# A nanobody against a DUF507 protein, substitution by substitution

The target is a bacterial protein containing a DUF507 domain. Its site is mostly helical, with nonpolar side chains lying among arginines and a lysine, beside a short loop that carries an aspartate.

Target sequence: MRLNSGQIEDIANRVVRGLAKRGFFDVENADETEALLRQVIAEELRVEDRLNDEVRELMREHMDRIRRADVEYHEMFKVIKARLATEREIIL

Starting nanobody: QLQLVESGGGLVQAGGSMRLSCAASRNIEFYLVGWHRQAPGKQRELVAKIVLEFTKYADSVKGRFTISRDNTKNTVYLQMNSLKVEDTAVYYCAAYDPFNNRDYWGQGTQVTVSS

Backbone model:
Amino acid sequence: MRLNSGQIEDIANRVVRGLAKRGFFDVENADETEALLRQVIAEELRVEDRLNDEVRELMREHMDRIRRADVEYHEMFKVIKARLATEREIIL
Amino acid sequence: QLQLVESGGGLVQAGGSMRLSCAASRNIEFYLVGWHRQAPGKQRELVAKIVLEFTKYADSVKGRFTISRDNTKNTVYLQMNSLKVEDTAVYYCAAYDPFNNRDYWGQGTQVTVSS
């Protein structure tokens, strides 16, 4: 995961407290709102991690295709990842 | 069943410019697309290729040719500047689908550069 749980917690805290302080919303229980935001952030990052793992597996199964295409591994990885994300409506 | 149709070829004077188009029958955003050329009596050679933001050019055309794409039109372009007589060839558009491991080729368009 690109962020650890402490980084996610810090982000969620700063967002909830900052918006409340600026009057964008009034949260009766900021702790519950913050916990929900942490869960949403963590789940979105896990979606990308699972996608990356699937792309790596596809790349391993089809290394001969990569060689025939005469492209770098990271270029082909990005192509396959972008296509799968588009097909599954995953926002990256 | 991807179809590729090249256009824009013809006769041009040396030093001139020309733009080739490769229109695809469906979305080719995630395909590896390249322009190849074959002069009489010569082997077909890669001129330029594009996939996503990545491009590559043959040494003989660097600085003179630019490959680009417009995904809203399913079209890949080859802008050819400072044309030389040795650029005379049939130019082919090719697309490679890495998911299905399939190559697709157009019929080619003739480019003739006169001195």

All structures and binding effects here come from computation, not experiment. Numbering is sequential along each chain, rather than by an antibody scheme. Every substitution is in the binder, and each mutant is compared with the working design, the best one so far.

## The aromatic contacts and their neighbors

Is predicted binding impaired by lysine in place of Phe54 together with aspartate in place of Phe99?

Result: Yes, impaired. Phe54 in CDR2 rests against target His74, Glu75 and Lys78, and Phe99 in CDR3 against target Ile80, Arg83 and Leu84. With both rings exchanged for charges, the mutant cannot be placed reliably. Either substitution could be responsible.

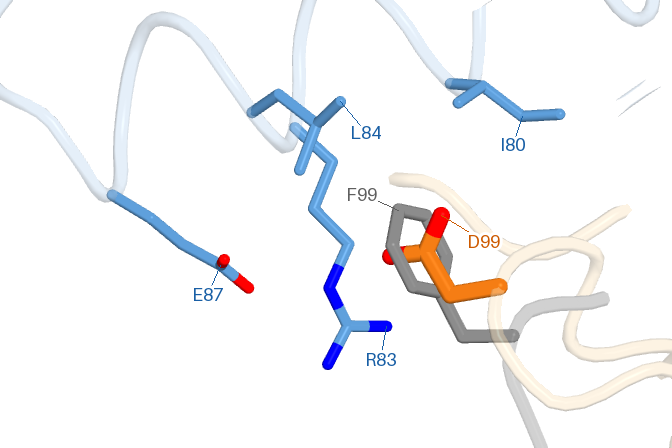
Aspartate (orange) in place of Phe99 (gray), with target Ile80, Arg83, Leu84 and Glu87 in blue. Only one of the repeated predictions is pictured each time, with dashes for its possible hydrogen bonds; a bond that most other predictions lack is treated as absent in the text.

Does proline in place of Leu32 improve modelled binding?

Result: No, it makes it worse. Leu32 in CDR1 touches target Ala69 and Val71, whereas the mutant has no clear docking position. Proline shortens the nonpolar reach and may also distort the backbone.

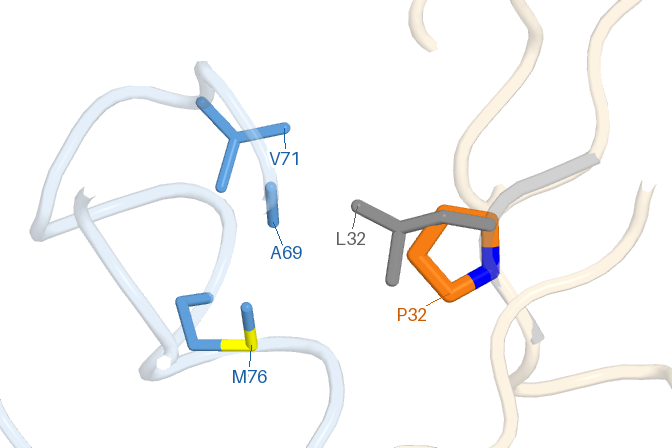
Proline in place of Leu32, overlaid on the working design's pose, with target Ala69, Val71 and Met76.

Claim: with only aspartate in place of Phe99, predicted binding about equals the working design's. True or false?

Result: False; the mutant is predicted to bind worse, and its position is uncertain. Although target Arg83 is nearby, a small charged group probably cannot replace a ring against nonpolar target Ile80 and Leu84.

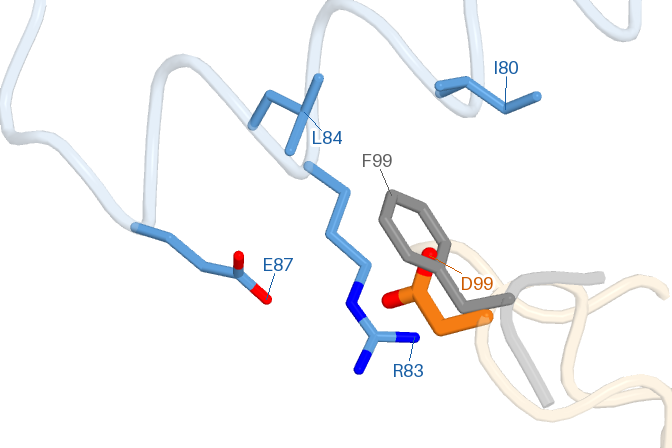
Aspartate in place of Phe99, overlaid on the working design's pose, with target Ile80, Arg83, Leu84 and Glu87.

Is computed binding impaired by proline in place of Tyr96?

Result: Yes. Tyr96 in CDR3 lies against target Ala69, and no dependable complex emerges without it. Proline removes the aromatic surface and may bend the loop that presents binder Phe99.

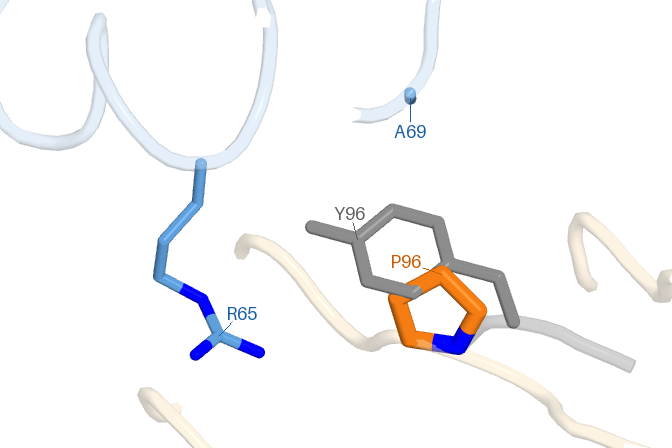
Proline in place of Tyr96, with target Arg65 and Ala69.

Does glutamine in place of Phe30 improve predicted binding?

Result: No, it weakens it. Phe30 in CDR1 spans target Ala82, Arg83 and Thr86. The mutant's contacts are unresolved, but a flexible, polar amide probably covers this helical surface less well than a flat ring.

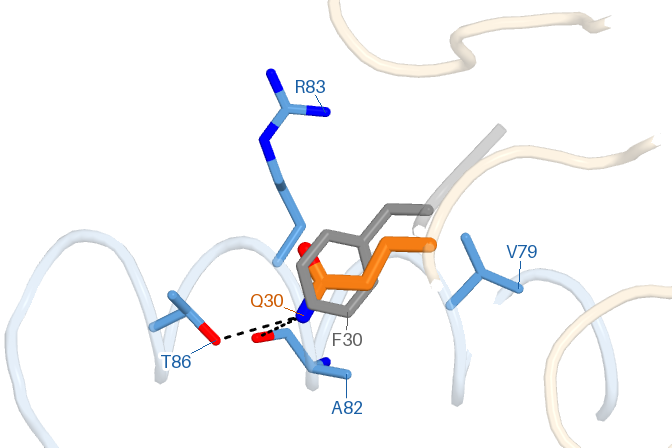
Glutamine in place of Phe30, with target Val79, Ala82, Arg83 and Thr86.

Claim: serine in place of Leu32 leaves modelled binding about the same. True or false?

Result: False; modelled binding is worse. Leucine's contact with target Ala69 and Val71 gives way to an uncertain fit. Since serine lacks proline's backbone constraint and still does poorly, a nonpolar side chain seems to matter here.

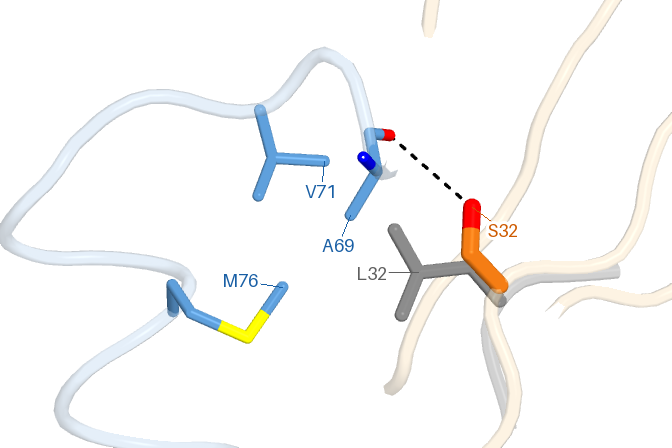
Serine in place of Leu32, with target Ala69, Val71 and Met76.

## CDR2, CDR3 and the target's basic residues

Is predicted binding impaired by glycine in place of Glu53?

Result: Yes, impaired. Glu53 in CDR2 lies along target Lys78 and forms a salt bridge with it. The mutant settles into no convincing orientation, perhaps because that pairing is gone or because glycine loosens the loop.

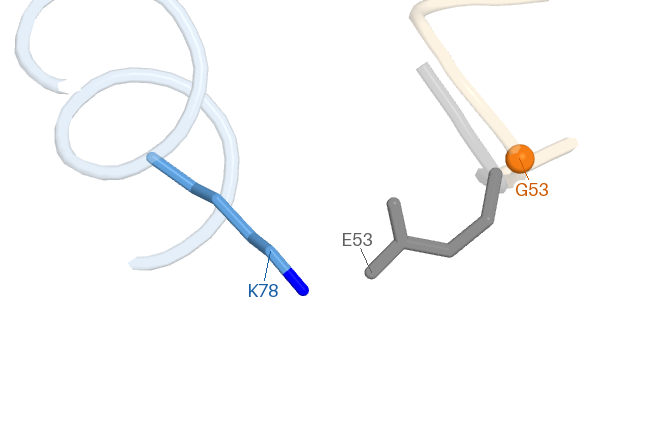
Glycine in place of Glu53, overlaid on the working design's pose, with target Lys78.

Does isoleucine in place of Val51, with aspartate in place of Asn101, improve computed binding?

Result: No, the pair makes it worse. Val51 in CDR2 meets target Val79, and Asn101 in CDR3 meets target Arg65. The mutant's placement is too doubtful to show whether added bulk or added charge is at fault.

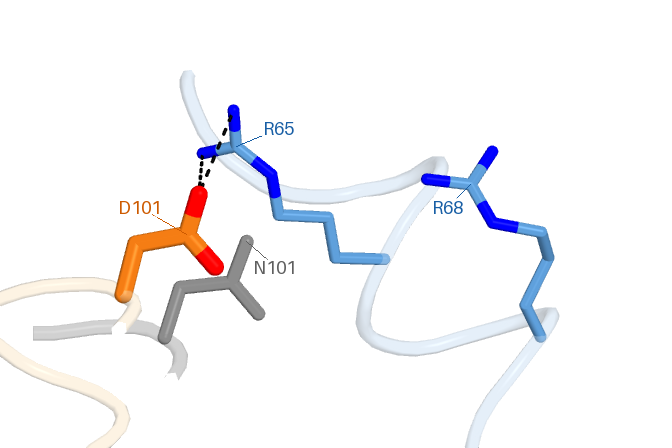
Aspartate in place of Asn101, with target Arg65 and Arg68.

Claim: the mutant with isoleucine in place of Pro98 is predicted to bind about as well as the working design. True or false?

Result: False; it is predicted to bind better and becomes the working design. This CDR3 position keeps its backbone hydrogen bond to target Arg65 and its contact with target Met76, and now also nestles against target Arg65 and Ile66. The larger nonpolar side chain probably fills the space better, although binder Glu53 stops packing against target Lys78.

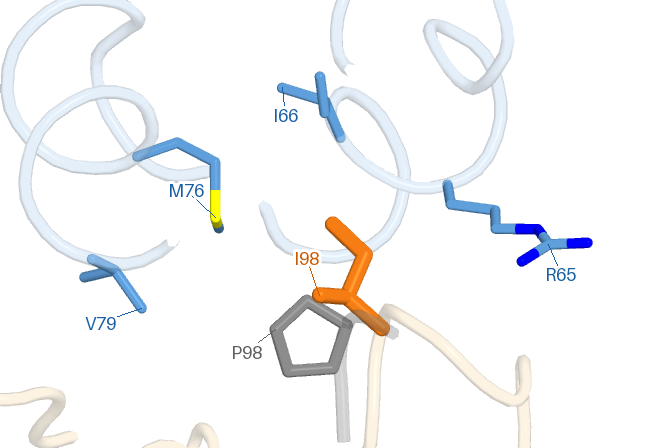
Isoleucine in place of Pro98, with target Arg65, Ile66, Met76 and Val79.

Is modelled binding impaired by aspartate in place of Asn101 alone?

Result: No, it is preserved, and the working design keeps Asn101. Contact with target Arg65 persists, while a hydrogen bond to target Arg68 becomes a salt bridge, apparently an even trade. This casts suspicion on Ile51 in the earlier pair, though the background has since changed.

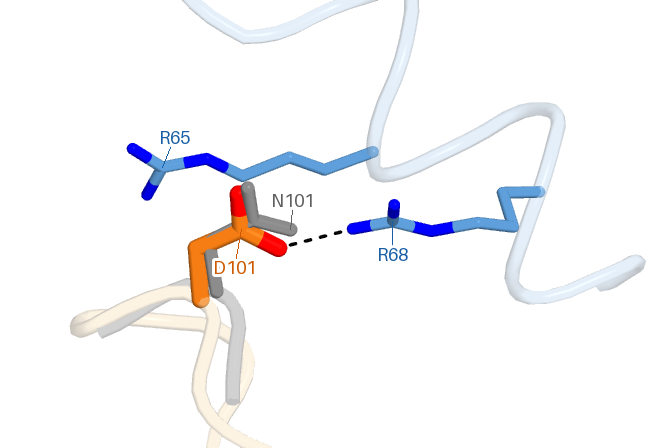
Aspartate in place of Asn101, with target Arg65 and Arg68.

## Flanking positions across the three loops

Does threonine in place of Ile28 improve predicted binding?

Result: No, it is roughly neutral and is not kept. Neither side chain at this CDR1 position holds steady contact with the target, which probably explains the indifference. Binder Phe54 picks up target Val79 without evident benefit.

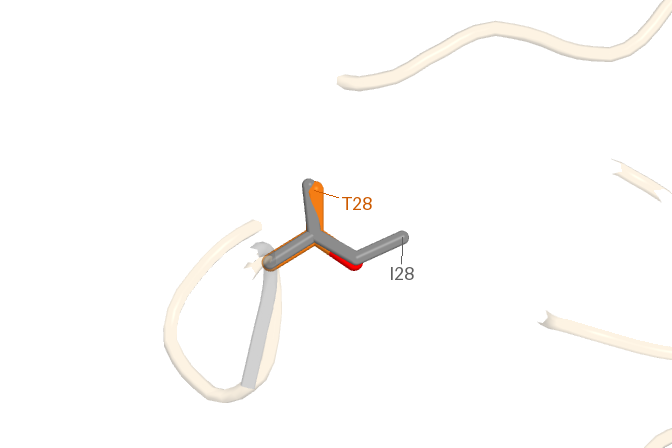
Threonine in place of Ile28, with no target residue near enough to draw.

Claim: tyrosine in place of Leu52 leaves computed binding about the same. True or false?

Result: False; computed binding is better, and Tyr52 joins Ile98 in the working design. Leucine at this CDR2 position touches target Val79, while tyrosine also reaches target Ala82, suggesting that a broad ring suits this helix face. Elsewhere, binder Phe54 gains target Val79 and binder Phe99 loses target Leu84.

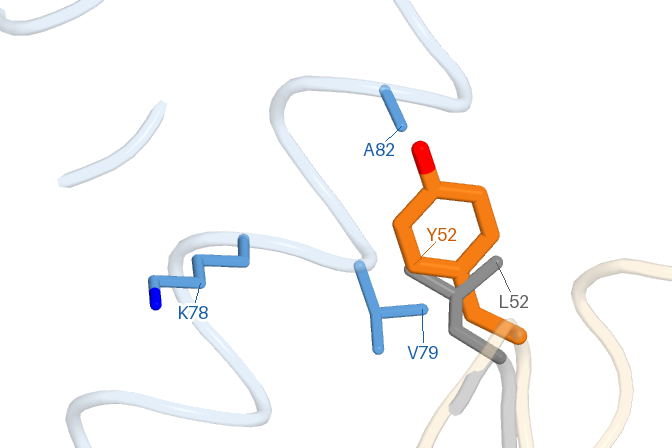
Tyrosine in place of Leu52, with target Lys78, Val79 and Ala82.

With binder Tyr52 present, is predicted binding impaired by aspartate in place of Asn101?

Result: No, it is preserved, and Asn101 again stays. Aspartate retains contact with target Arg65 and adds a salt bridge to target Arg68. The cost of stripping water from the charges may cancel their attraction.

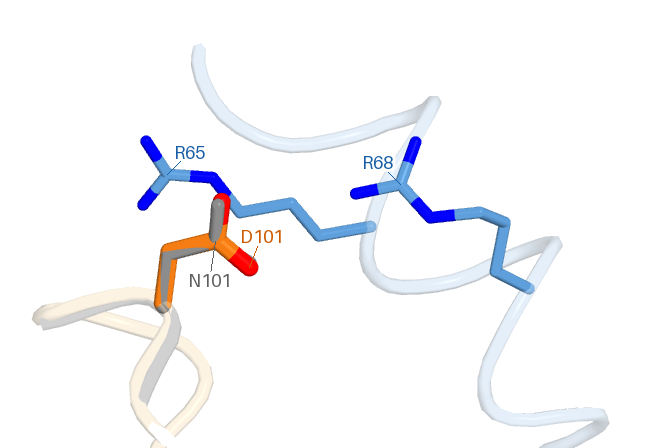
Aspartate in place of Asn101, beside target Arg65 and Arg68.

Does valine in place of Leu32, with threonine in place of Asn100, improve modelled binding?

Result: Yes, and both enter the working design. Leu32 rests on target Ala69, whereas valine only grazes target Ala69 and Met76. Position 100 in CDR3 merely brushes target Arg65 before and after. New packing appears elsewhere, between binder Lys49, Val51 and Tyr96 and target Asp70, Val71 and Ala69, respectively. The binder may sit more snugly, but neither substitution can be credited alone.

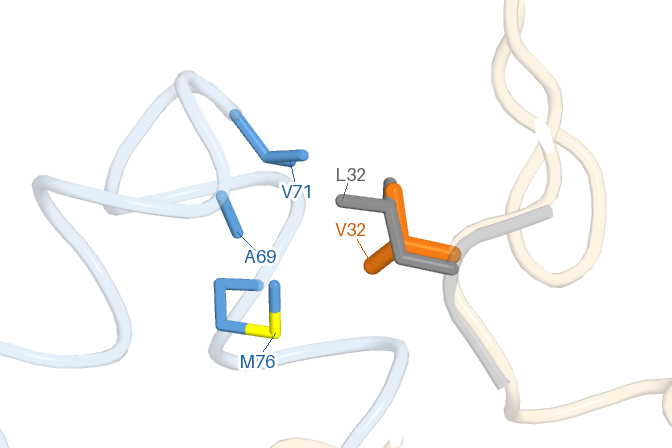
Valine in place of Leu32, with target Ala69, Val71 and Met76.

## The helix from target Glu75 to Thr86

Claim: isoleucine in place of Phe30, with glutamate in place of Asp103, leaves predicted binding about the same. True or false?

Result: False; predicted binding is far worse. Isoleucine keeps target Arg83 but loses target Ala82 and Thr86, and Glu103 in CDR3 lacks aspartate's salt bridge to target Arg68. Binder Tyr52 also loses target Ala82, while binder Phe54 trades target Lys78 and Val79 for Val71 and Glu72. This mutant cannot separate the two substitutions' effects.

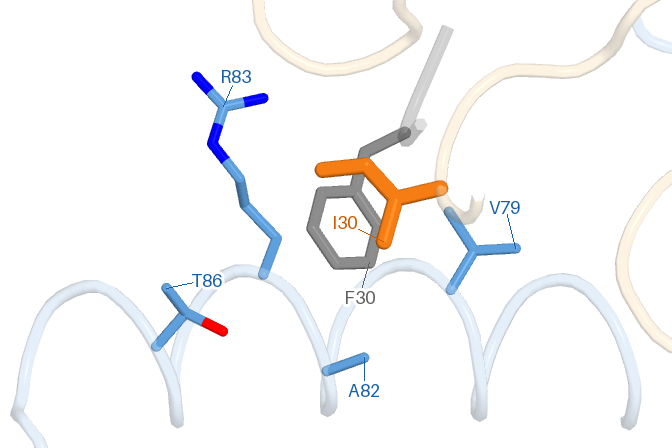
Isoleucine in place of Phe30, with target Val79, Ala82, Arg83 and Thr86.

Is computed binding impaired by tryptophan in place of Phe30 together with aspartate in place of Asn101?

Result: No, it is preserved, though neither is kept. Tryptophan covers target Ala82, Arg83 and Thr86 as phenylalanine does. Asp101 turns a hydrogen bond with target Arg68 into a salt bridge, but binder Tyr96 and Asp103 let go of that arginine, so the aspartates may compete. Binder Phe99 also loses target Leu84.

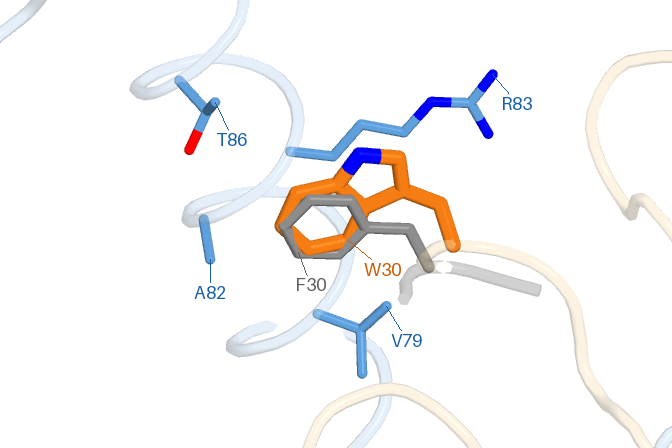
Tryptophan in place of Phe30, with target Val79, Ala82, Arg83 and Thr86.

Does isoleucine in place of Phe30, by itself, improve predicted binding?

Result: No, it makes it far worse, even with binder Asp103 intact. Isoleucine again reaches only target Arg83. CDR2 shifts too, with binder Val51, Tyr52 and Phe54 losing target Val79, Ala82 and Lys78, respectively. Nonpolar character seems insufficient here without a ring's breadth.

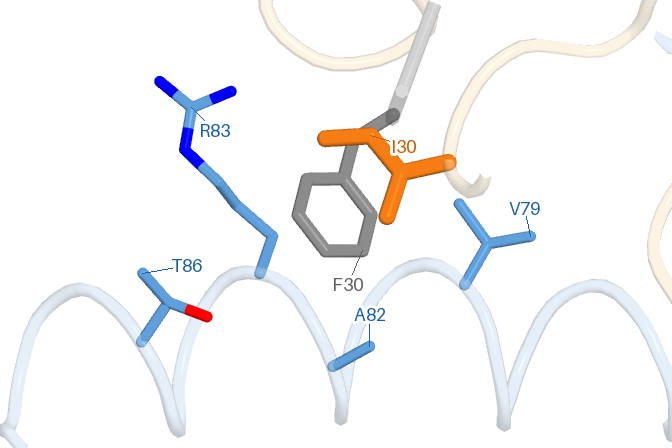
Isoleucine in place of Phe30, beside target Val79, Ala82, Arg83 and Thr86.

Claim: with arginine in place of Phe54, modelled binding about equals the working design's. True or false?

Result: False; modelled binding is far worse. Phenylalanine lies across target Glu75, Lys78 and Val79, while arginine touches only Glu75 and forms no salt bridge. Binder Lys49 and Val51 also lose packing against target Asp70 and Val79, though binder Phe30 gains the latter. As with lysine earlier, a positive charge may sit poorly near target Lys78 and fail to replace the ring's surface.

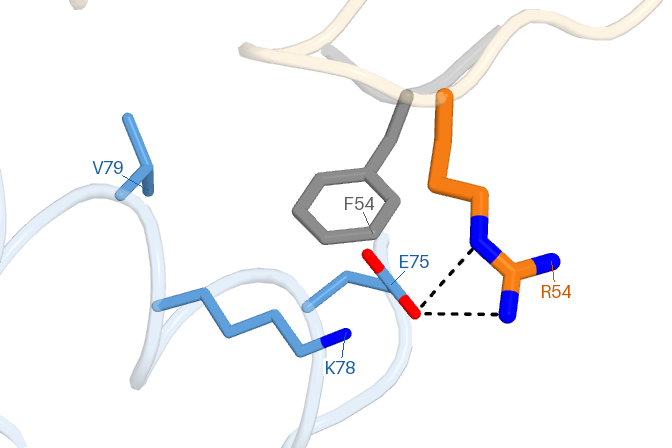
Arginine in place of Phe54, with target Glu75, Lys78 and Val79.

## The whole interface

The best design carries valine in place of Leu32, tyrosine in place of Leu52, isoleucine in place of Pro98 and threonine in place of Asn100. It is predicted to bind far better than the start, with moderate confidence in the modelled interface.

Final nanobody: QLQLVESGGGLVQAGGSMRLSCAASRNIEFYVVGWHRQAPGKQRELVAKIVYEFTKYADSVKGRFTISRDNTKNTVYLQMNSLKVEDTAVYYCAAYDIFTNRDYWGQGTQVTVSS

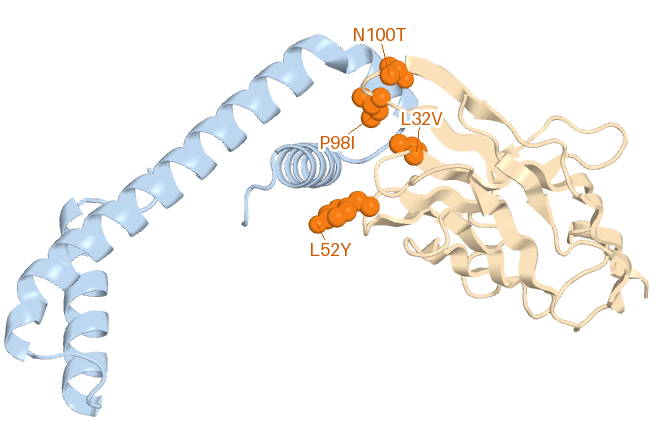
The final complex, with the target pale blue, the binder pale orange and side chains that differ from the start as orange spheres.

The predictions favor broad aromatic cover of the target's helical surface. That means phenylalanine, or perhaps tryptophan, at binder position 30 over target Ala82, Arg83 and Thr86; binder Tyr52 and Phe54 around target Val79; and binder Phe99 against target Ile80, Arg83 and Leu84. Aliphatic side chains complete the fit, with binder Ile98 by target Met76, binder Val51 by target Val71 and Val79, and binder Val32, tested only alongside Thr100.

Around this core, binder Lys49 and Lys56 pair with target Asp70, binder Asp97 with target Arg83, and binder Asp103 with target Arg68, which binder Tyr96 also touches. Another negative charge at binder position 101 brings no predicted gain.

In the binder, the predictions disfavor charges at 54 or 99, glutamine or isoleucine at 30, proline at 32 or 96, serine at 32, glycine at 53 and, less certainly, added bulk at 51.